# Nanobody replacements against an HTH arsR-type protein

Target, a bacterial HTH arsR-type domain-containing protein: MIAQYEKLFKALGDKSRLRILKMLELRPMCVCEIRYILKLSQPTVSGHLKILKEAGLVKDKKNGLWVTYSIKKDRLNNGVLNILKNLEKDSQIRKDLKLVESISREIVSRL

Starting nanobody, numbered sequentially along its chain: QVQLVESGGGLVQPGRSLRLSCAASGYTDPFPVMAWYRQAPGKQRELVASIFVDGITVYADSVKGRFTISRDNGKNTVYLQMNSLKPEDTAVYYCNVGARRYWGQGTQVTVSS

This is the structural model for those sequences.
């Protein structure tokens, strides 16, 4: 129990990972879309996603040639997302979410 | 409510040009991405071109060098200049914003020899 909570809170203690969680609340996303919005390298984004997945916050699904990530829905994670609700007022989070609504894998994979 | 109005479609001979326009209303800020898609009979809708608010453009391989996408951020309007048209460009062309969320009614482009 304590070790699970330690891993969870360590995963939440990063600006990029908080941004990823808020973006994934809107819809499942591929690494390419997350990279585009965060302006980070693929290894860096994949490392963040691995930390989030190991903390039980996100899951991945292979869809043919690409992998999508989504929030792992459960009671604990719903509580976490509730704690983070006020981040929707943050200027960076607002900018991120506007981009999530405007881009797609099809568009950004061709950059 | 966002509304998209396409114009500029028509019937033309191969090798001719058309210019499509799409005006977006019901939204005050410039869309981060505006795009044109097309759908030929019996085929899936495909991306033709997209343009980001900062001017970055993306094109399908089949239209590179022939089509040019542009936008007027002040009017939330996107344009598609289609040069050297081929019969295979025949399709209904759709304006899109919001990552496939908002679509226009479509405008028919027919290229017939």
């Amino acid at each position: 129990m304590i070790a699970q909570y330690e891993k969870l809170f360590k995963a939440l203690g990063d600006k990029s990972r908080l941004r990823i969680l808020k973006m994934l609340e809107l819809r499942p996303m591929c690494v390419c879309e997350i990279r585009y919005i965060l302006k980070l390298s693929q290894p860096t984004v994949s490392g963040h996603l691995k930390i989030l997945k190991e903390a039980g916050l996100v899951k991945d699904k292979k869809n043919g040639l690409w992998v999508t990530y989504s929030i792992k829905k459960d009671r604990l994670n719903n509580g976490v997302l509730n704690i983070l609700k006020n981040l929707e007022k943050d200027s960076q989070i607002r900018k991120d979410l506007k981009l999530v609504e405007s881009i797609s894998r099809e568009i950004v994979s061709r950059l | 409510q966002v509304q998209l109005v396409e114009s500029g479609g028509g019937l033309v001979q191969p090798g001719r040009s058309l210019r499509l326009s799409c005006a977006a209303s019901g939204y005050t800020d410039p869309f981060p991405v505006m795009a044109w898609y097309r759908q030929a009979p019996g085929k899936q809708r495909e991306l033709v071109a997209s343009i980001f608010v900062d001017g970055i453009t993306v094109y399908a391989d089949s239209v590179k060098g022939r089509f040019t996408i542009s936008r007027d951020n002040g009017k939330n309007t996107v344009y598609l200049q289609m040069n050297s048209l081929k019969p295979e460009d025949t399709a209904v062309y759709y304006c899109n914003v919001g990552a496939r969320r908002y679509w226009g009614q479509g405008t028919q482009v027919t290229v017939s020899s």

All structures and binding changes here are computed predictions, not measurements.

## Candidate 1: V33I

Is V33I predicted to make the binder stick better?

Result: No, predicted binding is worse. The replacement lengthens a branched side chain in CDR1. Neither this candidate nor the starting design settles into a reliable pose, so contacts cannot explain the loss. The starting design remains the template, the best design so far.

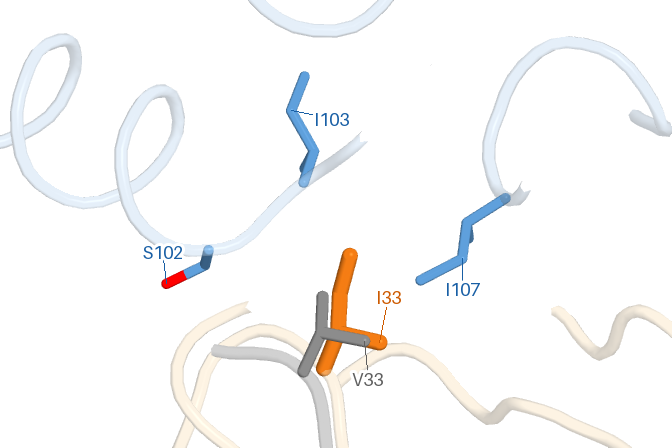
V33I near target S102, I103 and I107, with the old side chain gray, the new one orange and target residues blue. In every panel, a dashed line is a polar contact in that particular model; the description keeps to bonds found in a majority of the models.

## Candidate 2: F52I/G98N

Any predicted benefit from F52I/G98N?

Result: None, the pair is a predicted liability. CDR2 loses an aromatic ring and CDR3 gains a polar amide. The pose stays uncertain, and neither replacement can be singled out.

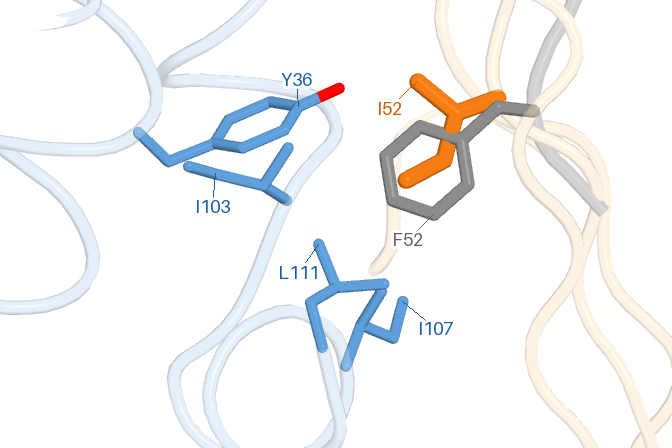
F52I near target Y36, I103, I107 and L111.

## Candidate 3: V58D

With V58D, would the modelled binder hold on more firmly?

Result: No, less firmly in the model. A hydrophobic CDR2 residue becomes acidic, but there are no dependable contacts to interpret.

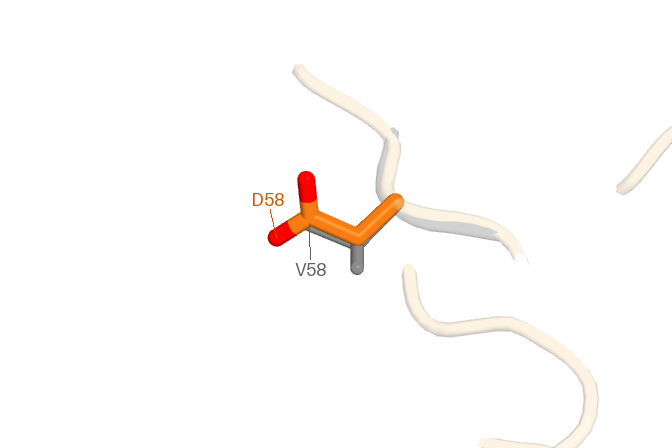
V58D, with the old binder laid onto the new pose and no target residue close enough to draw.

## Candidate 4: V58I/G98E

What should V58I/G98E do to target engagement?

Result: Weaker engagement is predicted. CDR2 gains a little bulk and CDR3 a negative charge, while the binder's placement remains unresolved.

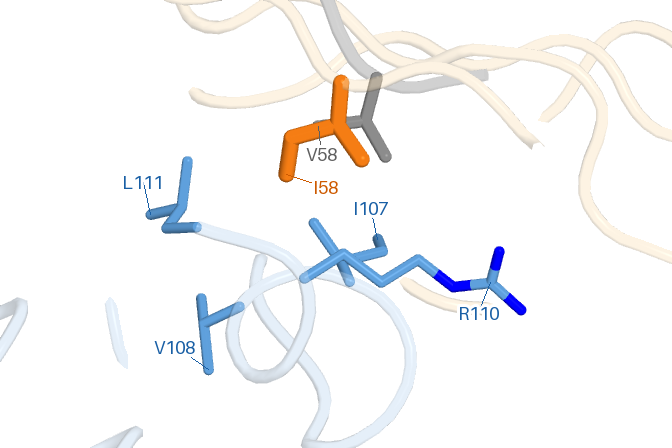
V58I near target I107, V108, R110 and L111.

## Candidate 5: G98W

Does G98W improve predicted binding?

Result: No, predicted binding worsens. Exchanging a flexible CDR3 glycine for the largest aromatic side chain yields no convincing pose.

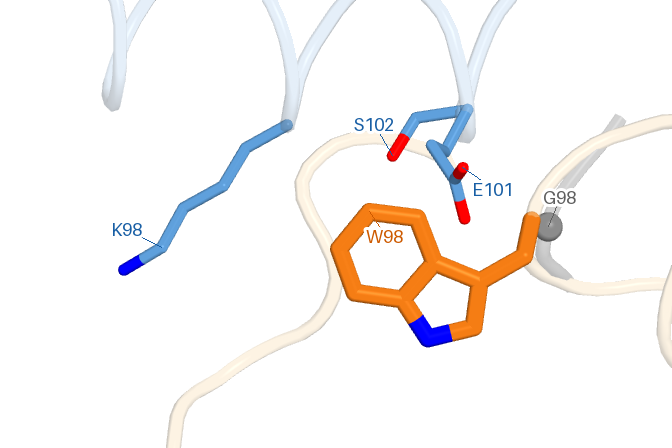
G98W near target K98, E101 and S102.

## Candidate 6: S50N

Does the model find a benefit in S50N?

Result: No, it predicts a cost. This CDR2 residue stays polar and grows larger, but its partners on the target are uncertain.

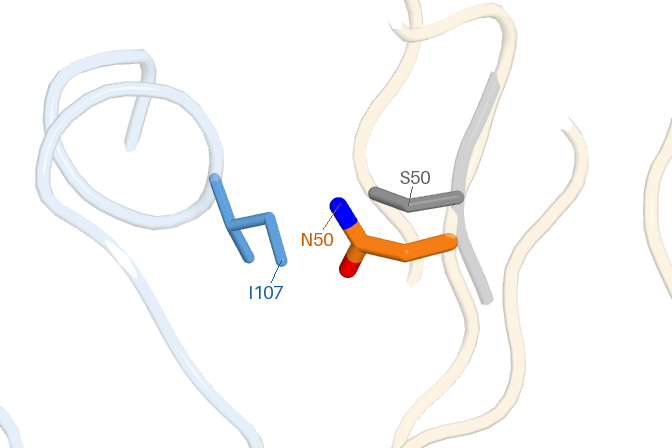
S50N near target I107.

## Candidate 7: D29N/S50Q

Would D29N/S50Q give a firmer predicted hold?

Result: No, a looser one is expected. CDR1 loses a negative charge and CDR2 gains a long amide. Without a settled pose, the cause is unclear.

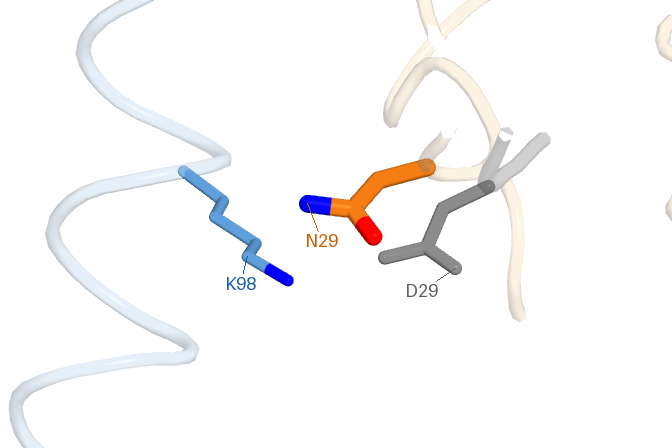
D29N near target K98.

## Candidate 8: S50R/F52Y

How is engagement expected to change with S50R/F52Y?

Result: It probably weakens. CDR2 gains a bulky positive side chain and a hydroxyl on its aromatic ring, yet no trustworthy interface appears.

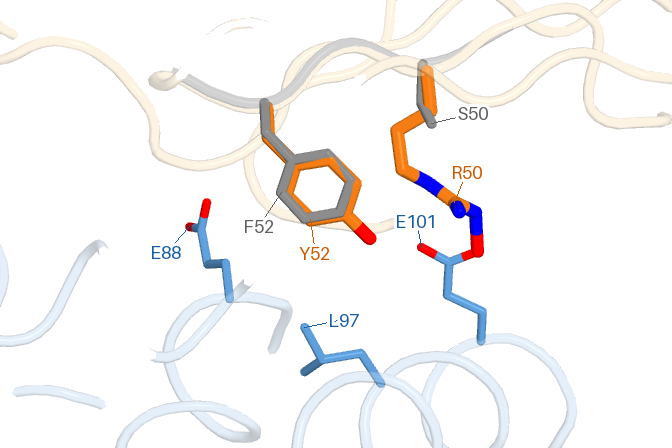
S50R/F52Y near target E88, L97 and E101, with the old binder laid onto the new pose.

## Candidate 9: F52S

Is the binder expected to stick better with F52S?

Result: No, it is expected to bind worse. A small polar group takes the place of the CDR2 ring. Lost hydrophobic surface could matter, but the pose is too uncertain to tell.

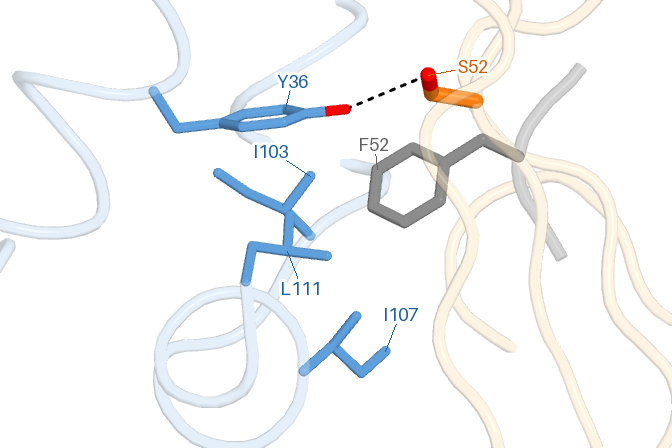
F52S near target Y36, I103, I107 and L111.

## Candidate 10: R101I

Any computed advantage from R101I?

Result: None, it is a computed drawback. CDR3 trades a positive charge for a hydrophobic branch, with no reliable contacts before or after.

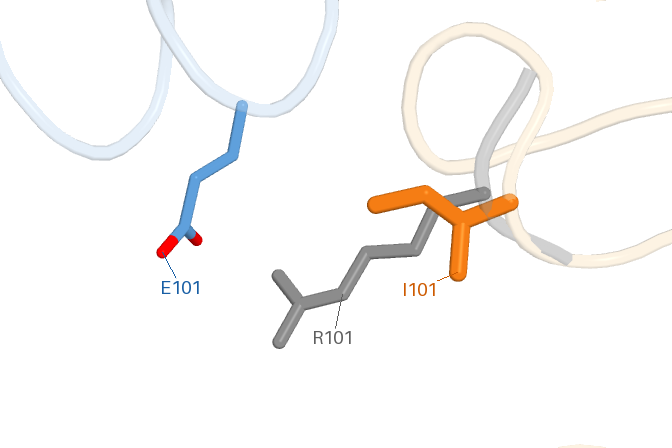
Binder R101I near target E101.

## Candidate 11: Y27M/G98W

Would Y27M/G98W tighten the modelled grip?

Result: No, the modelled grip loosens. A flexible methionine in CDR1 accompanies the CDR3 tryptophan, and the pose is again unresolved. The template is still the starting design.

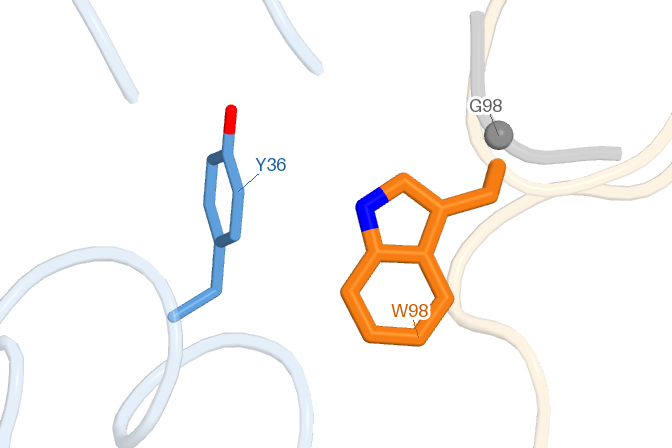
G98W near target Y36, with the old binder laid onto the new pose.

## Candidate 12: S50A/G98K

What is the predicted consequence of S50A/G98K?

Result: Probably much stronger engagement, and this becomes the template. The previously uncertain pose gives way to a defined interface. In CDR2, binder A50 packs against target I107. In CDR3, binder K98 forms a salt bridge with target E101.

A small nonpolar group plausibly suits the target's isoleucine better than serine or the larger polar N, Q and R. Likewise, lysine offers the target's glutamate an opposite charge, which G, N, E and W cannot. Both explanations are inferences, and neither replacement is tested alone, so the credit belongs to the pair.

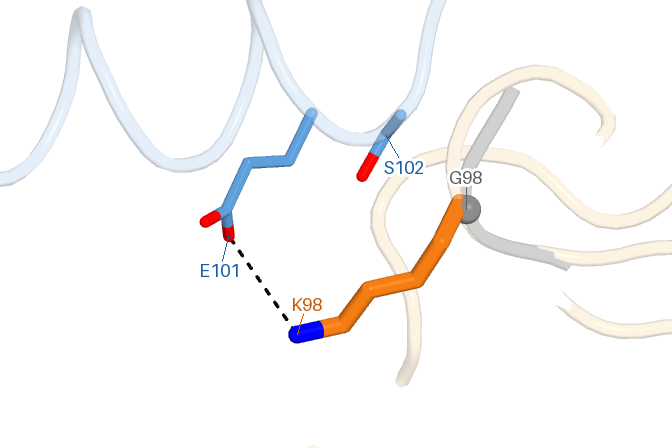
Binder G98K near target E101 and S102.

## Candidate 13: P32Y

Does P32Y help the binder stick in the model?

Result: Yes, predicted binding improves, and P32Y joins the template. The CDR1 proline rests against target L99 and S102. Tyrosine keeps both contacts, extends to target Y36 and I103, and forms a hydrogen bond to target Y36. Its longer reach and polar tip probably outweigh the contact that binder V33 loses with target S102.

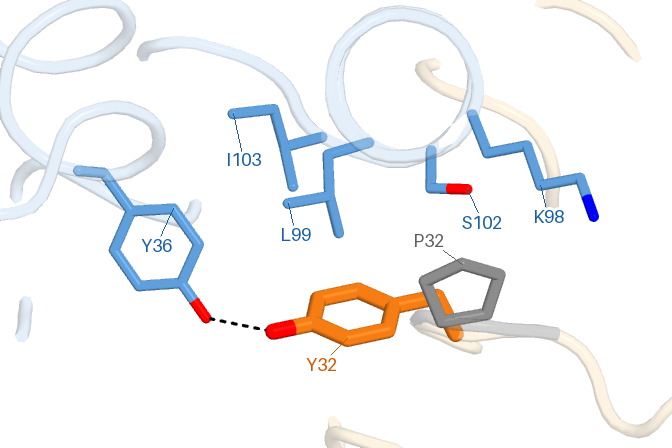
P32Y near target Y36, K98, L99, S102 and I103.

## Candidate 14: F31W/Y32P

Is any benefit expected from F31W/Y32P?

Result: None, it is a predicted liability, and the template stands. In CDR1, binder F31 has no consistent partner, whereas W31 lies against target K98. The restored proline touches target K98, L99 and S102 but loses target Y36 and I103. Target S102 also gains packing from binder V33 and a backbone hydrogen bond with binder V97.

These additions apparently cannot make up for the tyrosine. That reading fits candidate 13, although the effect of F31W alone is unknown.

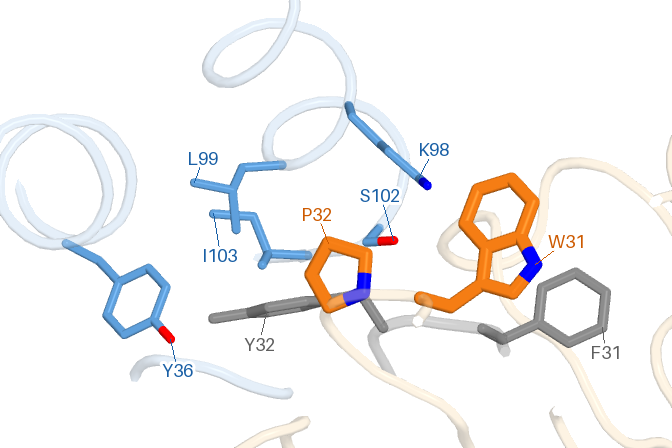
F31W/Y32P near target Y36, K98, L99, S102 and I103.

## Candidate 15: I56F/Y59I

Would the binder be predicted to hold more firmly with I56F/Y59I?

Result: No, far less firmly in the model, so both CDR2 replacements are dropped. Binder I56 only grazes target L111, while F56 packs against it and binder F52 loses that contact. Binder position 59 merely brushes target R110 as either residue. The new ring may displace a more useful contact, but Y59I could also contribute.

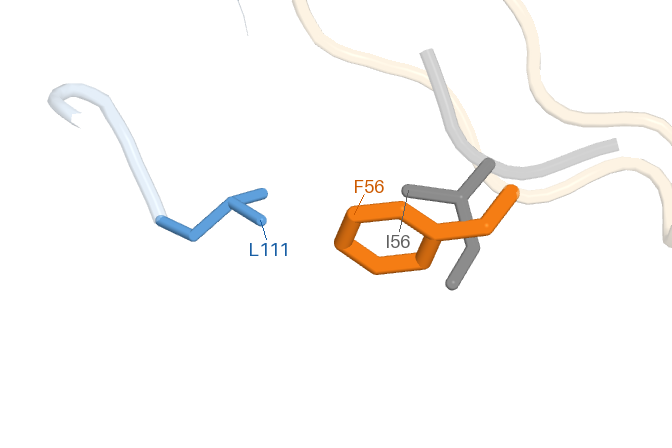
I56F near target L111.

## Candidate 16: V53I

What does the model expect V53I to do to engagement?

Result: Probably little change, so the template keeps valine. Neither side chain at this CDR2 position makes lasting contact with the target, which likely explains why the extra carbon hardly matters.

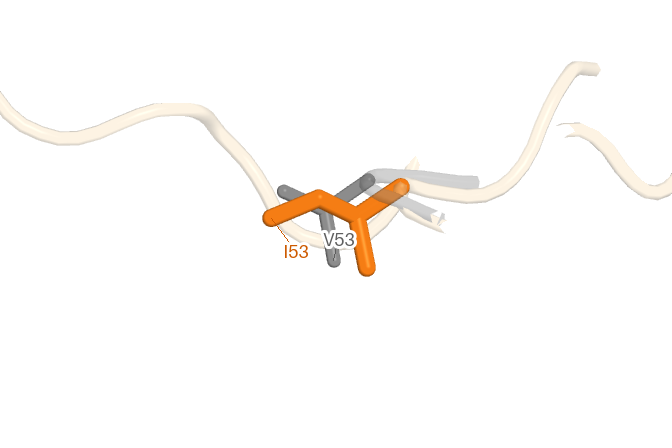
V53I, with no target residue close enough to draw.

## Candidate 17: Y32W

Does Y32W make for better predicted binding?

Result: No, predicted binding stays roughly where it is, and the template keeps tyrosine. Tryptophan preserves the hydrogen bond to target Y36 and the packing against target L99 and S102, but no longer packs against target Y36 or I103. This suggests that an aromatic side chain able to hydrogen-bond matters more in this CDR1 position than those last two contacts.

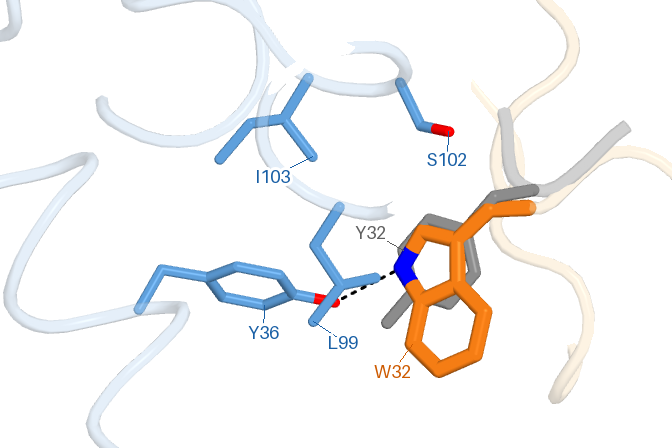
Y32W near target Y36, L99, S102 and I103.

## The final design

The best design is candidate 13, carrying P32Y/S50A/G98K: QVQLVESGGGLVQPGRSLRLSCAASGYTDPFYVMAWYRQAPGKQRELVAAIFVDGITVYADSVKGRFTISRDNGKNTVYLQMNSLKPEDTAVYYCNVKARRYWGQGTQVTVSS

Its predicted binding is far better than that of the starting design, though the modelled interface is only moderately confident.

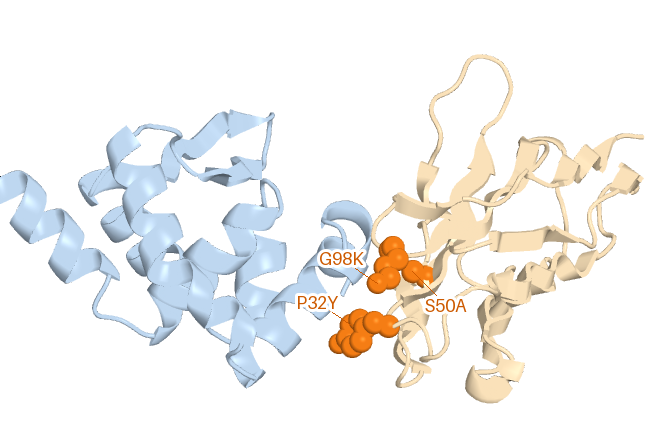
The final complex, with the target pale blue, the binder pale orange and side chains that differ from the start as orange spheres.

## What this target wants

The predictions favor a binder that covers the hydrophobic residues near the target's C-terminus and pairs with the glutamates among them.

At binder position 32, they favor an aromatic hydrogen-bond donor, tyrosine or tryptophan, reaching target Y36 and lying against target L99 and S102. They also favor a small nonpolar residue at binder position 50, against target I107, together with a positive one at binder position 98, opposite target E101.

Unchanged residues complete the modelled interface. Binder V33, L47 and F52 surround target I107, with F52 also reaching target Y36 and L111. Binder V58 covers target R110 and L111, and binder A99 meets target I103. Target E106 takes a salt bridge from binder R100 and a hydrogen bond from the binder's framework Y37. These contacts suggest keeping nonpolar side chains at the packing positions and polar partners for the glutamate.

The predictions argue against proline at binder position 32 and strongly against I56F/Y59I, while extra bulk at position 53 brings nothing. More tentatively, because those candidates lack reliable poses, they disfavor larger polar residues at binder position 50, N, E or W at 98, aspartate at 58 and loss of the ring at 52.